Side-chain substitutions in a minibinder against a bacterial response regulator domain

The surface the binder covers is a patch of helix, strand and loop on a response regulatory domain-containing protein from the Bacteria candidate phyla, where hydrophobic side chains lie beside charged and polar ones. All structures and effects described here come from computational prediction, not from measurement.

Target sequence: MKHILLVDDEPELLQMLSSHFADRYTIDTATSSAAAVARFIQRRPDVVFLDVNMPGTSGVHVLKLFQEADPRVPVIMVTANSEIRIADECLKSGAFGWVPKPPRLVYMDHMAAMAMDQRRK

Starting design, a minibinder of 93 residues: GFEEQKEEMRKKLEKRQEEVKEHGLDTPELVGLVRRAETKYGMHAYFLEQLKAGVGSEEENKENMDYVYEQFKEVHEEVKAQIAKDKIEKAKQ

Predicted complex (target, then binder):
């Protein structure tokens, strides 16, 4: 079963997304960049959904930490409209894609499937 | 206008996707650049739909579309350059 790491500082959003994915994937969640990096190292995900707007952290910085640990893991940025420039910087730095907030579940399914297909050698 | 920006992006993207398919180009560099261009088109389309629906800030949606359109033009030039390089390298094989 493929593994997804969900990183966002909103616990209710994480719960909703976890419930959506739980029948198809194993799920780890993190509400901080420190927890996200710890989860990533403990159990390498097949895809990461990364919120760019968490207190005290840069989405670009967290993306680079994930890439240093394993550059093969695709990272999909999750952003509000006001953070589009940060998301664009992440895309230039190698993020796989982008999902707007509030996230549409069907689009997240599509992005996860696409990212996992591209991960194959 | 913004509809014209979106249509221009769509046509340019379609042209490059067809060119990539026609020549069988699949280097990691090119795949990544095309994906970035596709993402910019998707971003622009999203903000345009929000503007039409009156969702969120009108000014922010417009600013985001203009920003993404300029970024698309930059990555599209990179796609064209990479296609040219990959065609040459494939012809040597």
């Amino acid at each position: 079963m493929k593994h997804i790491l969900l990183v966002d500082d909103e616990p209710e959003l994480l719960q909703m997304l976890s419930s959506h994915f739980a029948d198809r994937y194993t799920i780890d969640t993190a509400t901080s960049s420190a927890a996200a990096v710890a989860r990533f190292i403990q159990r390498r995900p097949d895809v990461v959904f990364l919120d760019v707007n968490m207190p005290g952290t840069s989405g670009v910085h967290v993306l680079k930490l994930f890439q240093e640990a394993d550059p093969r893991v695709p990272v999909i940025m999750v952003t509000a409209n006001s953070e589009i420039r940060i998301a664009d910087e992440c895309l230039k730095s190698g993020a796989f894609g982008w999902v707007p907030k509030p996230p549409r579940l069907v689009y997240m399914d599509h992005m996860a499937a696409m990212a996992m297909d591209q991960r194959r050698k | 206008g913004f509809e014209e920006q979106k249509e221009e992006m769509r046509k340019k993207l379609e042209k490059r996707q067809e060119e990539v398919k026609e020549h069988g180009l699949d280097t990691p560099e090119l795949v990544g650049l095309v994906r970035r261009a596709e993402t910019k088109y998707g971003m622009h389309a999203y903000f345009l739909e929000q503007l039409k629906a009156g969702v969120g800030s009108e000014e922010e949606n417009k600013e985001n579309m203009d920003y993404v359109y300029e970024q698309f033009k930059e990555v599209h030039e990179e796609v064209k350059a990479q296609i040219a390089k990959d065609k040459i390298e494939k012809a040597k094989q």

The binder's second and third helices face the target's hydrophobic Ile84, Leu91, Phe96, Trp98 and Pro100 and its polar Asn81, Asp88 and Lys92. Each variant is built on and compared with the template, the best design up to that point.

The first variant has phenylalanine in place of Gly32, a second-helix residue with no steady target contact. Predicted binding improves, and this becomes the template. The ring rests against the target's Lys92 and Gly94, probably covering surface that glycine leaves bare.

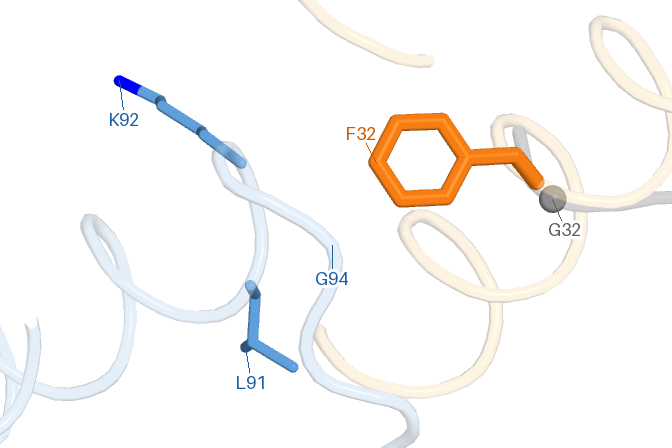
Phenylalanine in place of Gly32 near Leu91, Lys92 and Gly94, with the old residue gray, the new one orange and the target's residues blue. Only one of the repeated predictions is pictured each time, with dashes for its possible hydrogen bonds; the text goes by what most predictions agree on, which may be fewer bonds.

On the third helix, glutamine is tried in place of Glu60, which touches the target's Asn81 and Ser82 and hydrogen-bonds to the Ser82 backbone. The variant ties on predicted affinity and is not kept. Glutamine retains only the Asn81 contact, so the charge and the hydrogen bond seem dispensable.

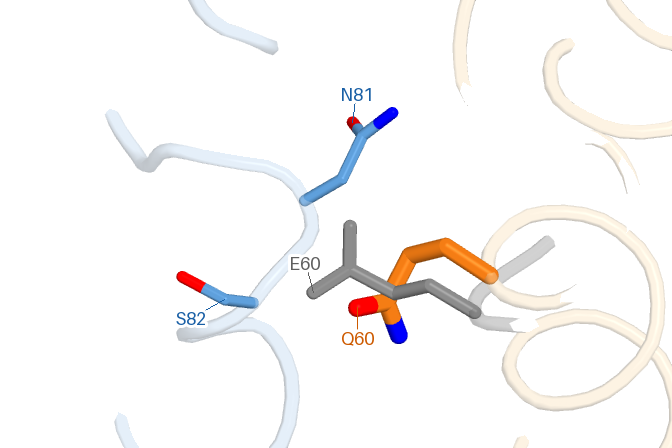
Glutamine in place of Glu60, with the target's Asn81 and Ser82.

Leucine in place of Met43 comes together with aspartate in place of Tyr46. The methionine lies against the target's Ile84 and Trp98, the tyrosine against Trp98 and Pro100. The modelled interface becomes much weaker, and the binder has no reliable placement. A branched side chain may fit poorly, or a charge may be unwelcome on this hydrophobic patch; the effects cannot be separated.

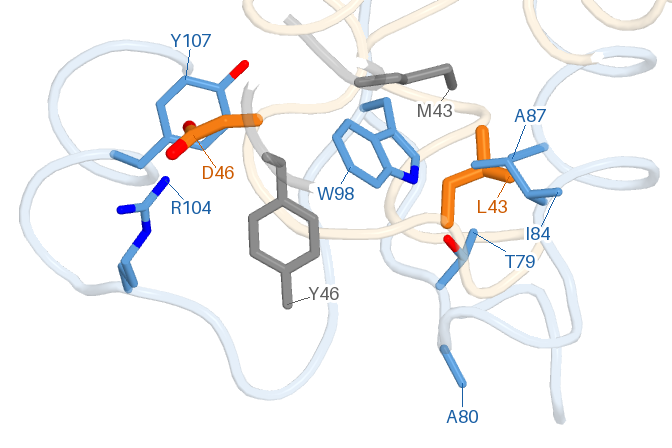
Leucine in place of Met43 and aspartate in place of Tyr46, overlaid on the template's pose near Ile84 and Trp98.

Another pairing puts lysine in place of Arg36, which leans on the target's Lys92, and serine in place of Phe47, which meets Asn81, Ile84 and Trp98. The binder is expected to be far inferior to the template, and its position is uncertain. Serine cannot fill the space of a ring, but the lysine may also contribute.

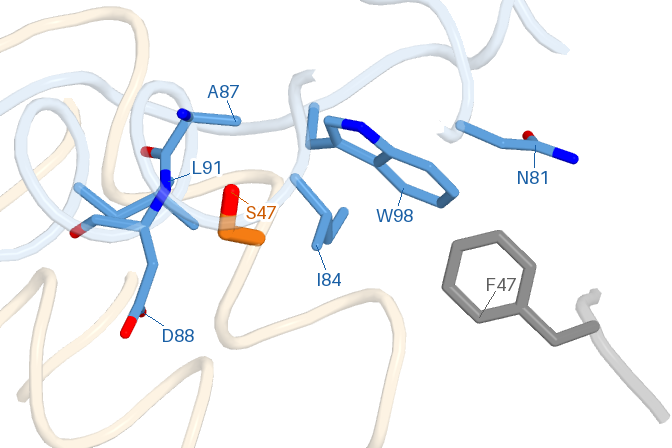
Serine in place of Phe47, overlaid on the template's pose near Asn81, Ile84 and Trp98.

Leucine in place of Met65 alters a third-helix position that makes no lasting contact with the target. The prediction is parity, and the template stands. Leucine makes no such contact either, which probably explains the tolerance.

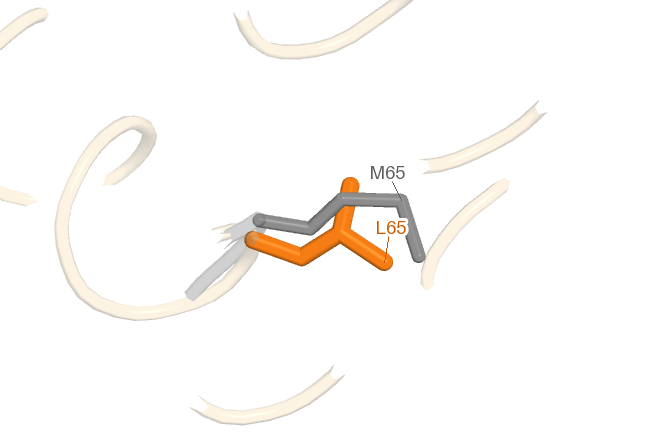
Leucine in place of Met65, with no target residue close enough to draw.

Tyrosine in place of Arg36 changes the neighbour of the target's Lys92 on its own. Binding is predicted to weaken sharply, with no dependable binding arrangement. Arginine's long, flexible side chain may fit here in a way a rigid ring cannot.

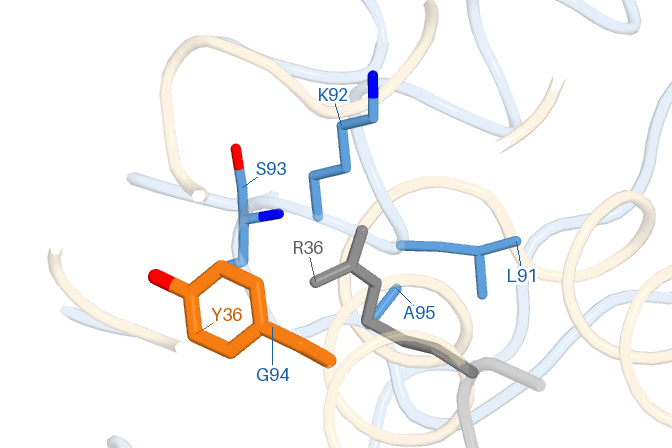
Tyrosine in place of Arg36, overlaid on the template's pose near Leu91 and Lys92.

The adjacent Arg35 lies against the target's Phe96. When serine is introduced in its place, predicted binding is greatly weakened, and the complex cannot be modelled with confidence. Serine is presumably too short to reach the aromatic ring.

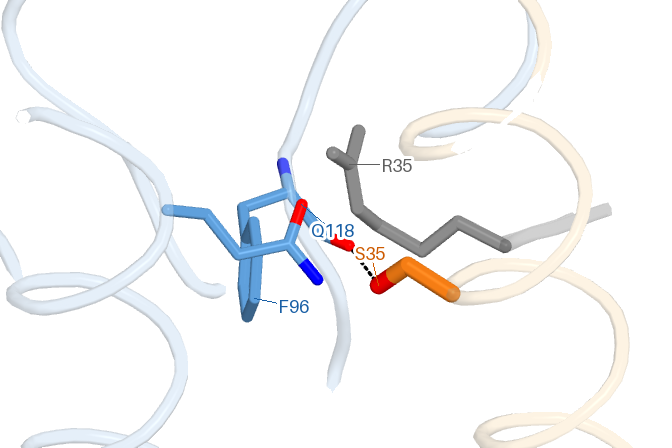
Serine in place of Arg35, with the target's Phe96 and Gln118.

Isoleucine in place of Arg36 is combined with arginine in place of Glu60, altering the residues that meet the target's Lys92 and its Asn81–Ser82 loop. The variant loses heavily on predicted affinity and finds no settled position. Removing Arg36 could suffice, given the tyrosine result, but the charge reversal at position 60 may also matter.

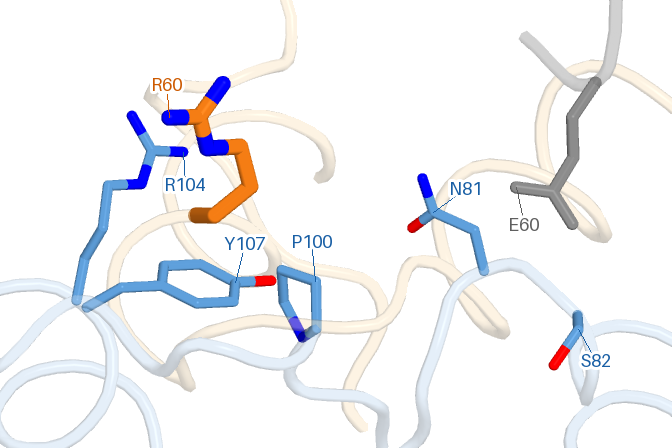
Arginine in place of Glu60, overlaid on the template's pose near Asn81, Ser82 and Arg104.

Histidine in place of Phe47, the ring against the target's Asn81, Ile84 and Trp98, is accompanied by aspartate in place of Asn61, which only grazes Asn81. The computed interface becomes much weaker. Histidine keeps only Trp98, aspartate still grazes Asn81, and the binder's Gln71 loses its hydrogen bond to Lys92. A smaller, more polar ring plausibly covers the patch less well, though neither substitution is isolated.

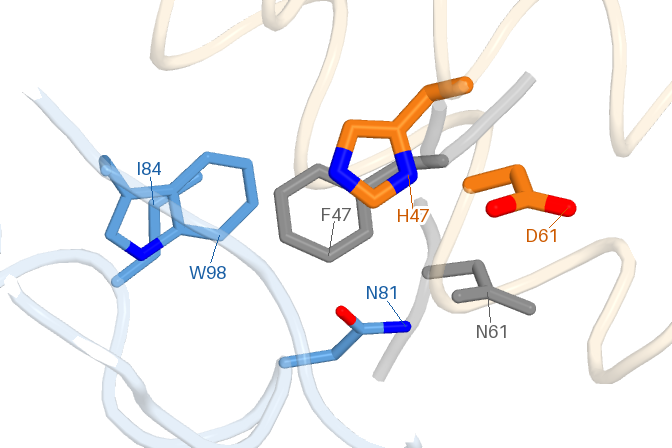
Histidine in place of Phe47 and aspartate in place of Asn61, with the target's Asn81, Ile84 and Trp98.

Proline is next put in place of Gln50, which hydrogen-bonds to the target's Asn81 in the starting design but has no steady contact in the template. The binder is predicted to be far inferior, without a trustworthy placement. Lost contacts do not explain this; proline lacks a backbone amide hydrogen and probably distorts the second helix.

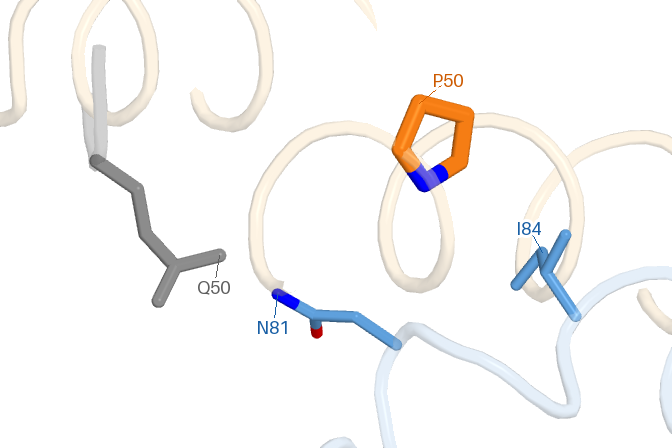
Proline in place of Gln50, overlaid on the template's pose near Asn81 and Ile84.

Tyrosine in place of Lys40, which forms a salt bridge with the target's Asp88, is paired with glutamine in place of Glu60 at the Asn81–Ser82 loop. The result is a large gain in predicted affinity, and both substitutions pass into the template. Tyrosine lies against Asp88 and hydrogen-bonds to it, while Gln60 touches Asn81. The binder's Phe32 now reaches Leu91, and its Arg36 sits close to the like charge of Lys92. Since the glutamine alone was neutral, tyrosine probably supplies the gain by combining a broad contact with a polar bond.

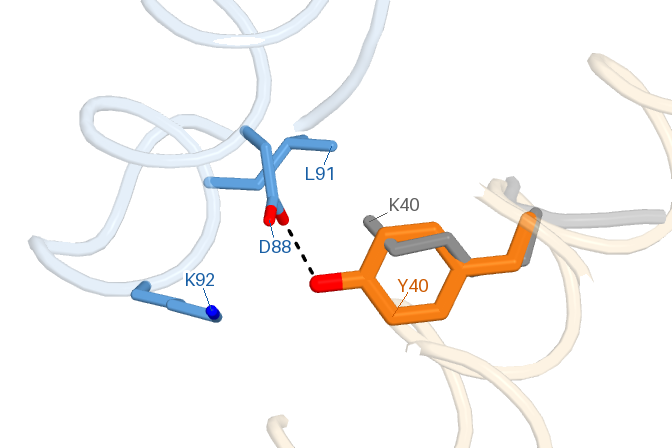
Tyrosine in place of Lys40, with the target's Asp88, Leu91 and Lys92.

Glutamine in place of Phe32 comes with leucine in place of Gln71. The phenylalanine covers the target's Leu91, Lys92 and Gly94, and Gln71 hydrogen-bonds to Lys92. Binding is predicted to weaken greatly. Gln32 only brushes the stretch from Leu91 to Gly94, and Leu71 rests against Asp88. The binder's Tyr67 loses its hold on Asp88, and Gln60 leaves Asn81. Either the missing ring or the missing amide could be responsible.

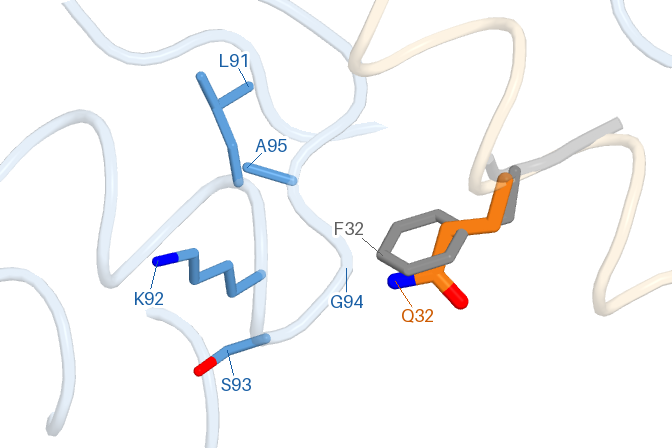
Glutamine in place of Phe32, with the target's Leu91, Lys92 and Gly94.

Arg36 now lies along the target's Leu91 and the positively charged Lys92. With glutamate in its place, modelled binding is much weakened. Glutamate touches only Leu91 and forms no salt bridge with Lys92. Arginine's reach apparently matters more than the nearby like charge, consistent with the losses in every variant that replaces it.

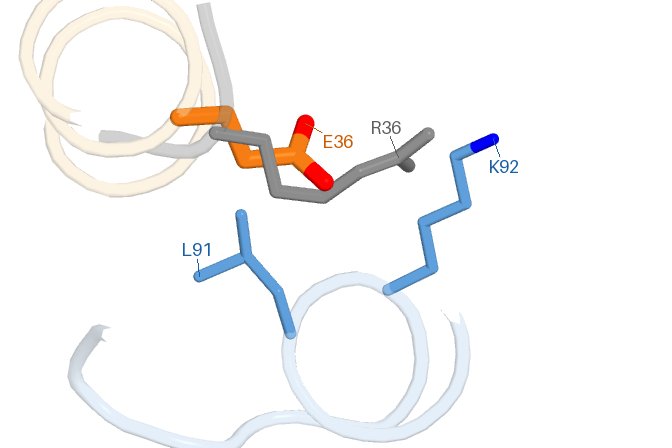
Glutamate in place of Arg36, with the target's Leu91 and Lys92.

Tyrosine in place of Gln71 changes the hydrogen-bonding partner of the target's Lys92. The variant loses by a wide margin on predicted affinity. The ring settles against Asp88, and the binder's Tyr67 loses both its contact and its hydrogen bond there. Tyr46 also leaves Trp98, although Tyr40 gains Leu91 and Phe47 gains Pro100. Like leucine, tyrosine seems to give up the Lys92 bond and displace Tyr67.

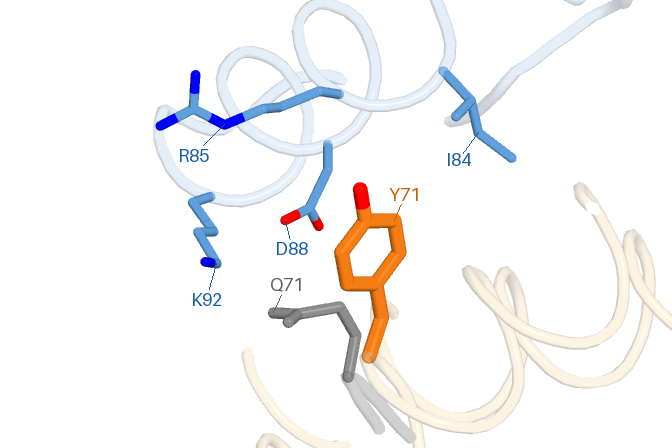
Tyrosine in place of Gln71, with the target's Ile84, Arg85, Asp88 and Lys92.

Phenylalanine in place of Tyr40 removes the hydroxyl from the ring that touches and hydrogen-bonds to the target's Asp88. The interface is expected to become far weaker, and no convincing complex emerges. The hydroxyl appears essential, perhaps because a bare ring shields the carboxylate from water without offering it a partner.

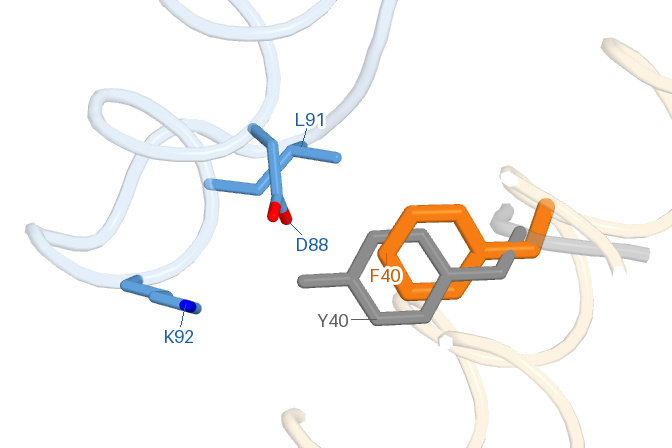
Phenylalanine in place of Tyr40, with the target's Asp88, Leu91 and Lys92.

Glutamate in place of Tyr40 alters the same contact with the target's Asp88. The binder is predicted to be far inferior to the template. The new carboxylate lies close to that of Asp88, so repulsion probably compounds the loss of the ring and its hydrogen bond.

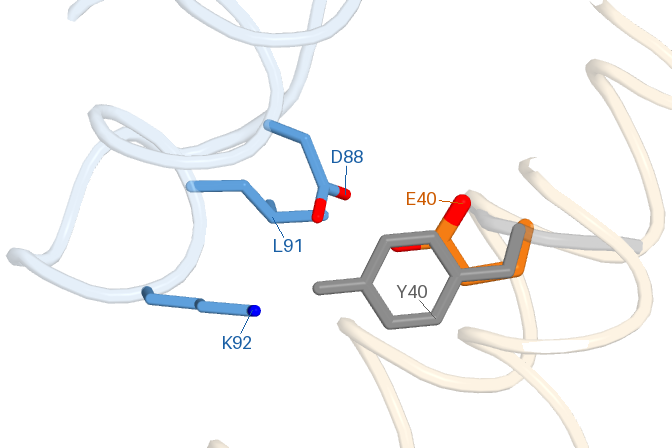
Glutamate in place of Tyr40, with the target's Asp88, Leu91 and Lys92.

The best design overall carries phenylalanine in place of Gly32, tyrosine in place of Lys40 and glutamine in place of Glu60. Its interface is confidently modelled, and it is predicted to bind far better than the starting design.

Final design: GFEEQKEEMRKKLEKRQEEVKEHGLDTPELVFLVRRAETYYGMHAYFLEQLKAGVGSEEQNKENMDYVYEQFKEVHEEVKAQIAKDKIEKAKQ

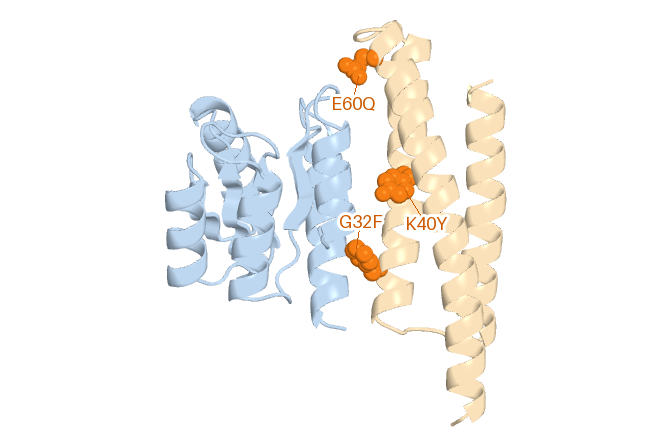
The final complex, with the target pale blue, the binder pale orange and the side chains that differ from the start as orange spheres.

Against this target, the predictions favor a binder with an aromatic ring at position 32, over the target's Leu91, Lys92 and Gly94, and long arginines at 35 and 36, against Phe96 and Leu91–Lys92 respectively. Around the target's Asp88 and Lys92 they favor hydrogen-bonding side chains: Tyr40 and Tyr67 for the aspartate, and Gln71 for the lysine. Met43, Tyr46 and Phe47 provide hydrophobic cover for the target's Ile84, Trp98 and Pro100, although they were changed only in paired substitutions. Position 60 accepts glutamate or glutamine, and position 65 methionine or leucine. The predictions disfavor an acid or a bare ring at 40, a hydrophobic or bulky replacement at 71, proline within the second helix, and smaller, more polar residues over the hydrophobic patch.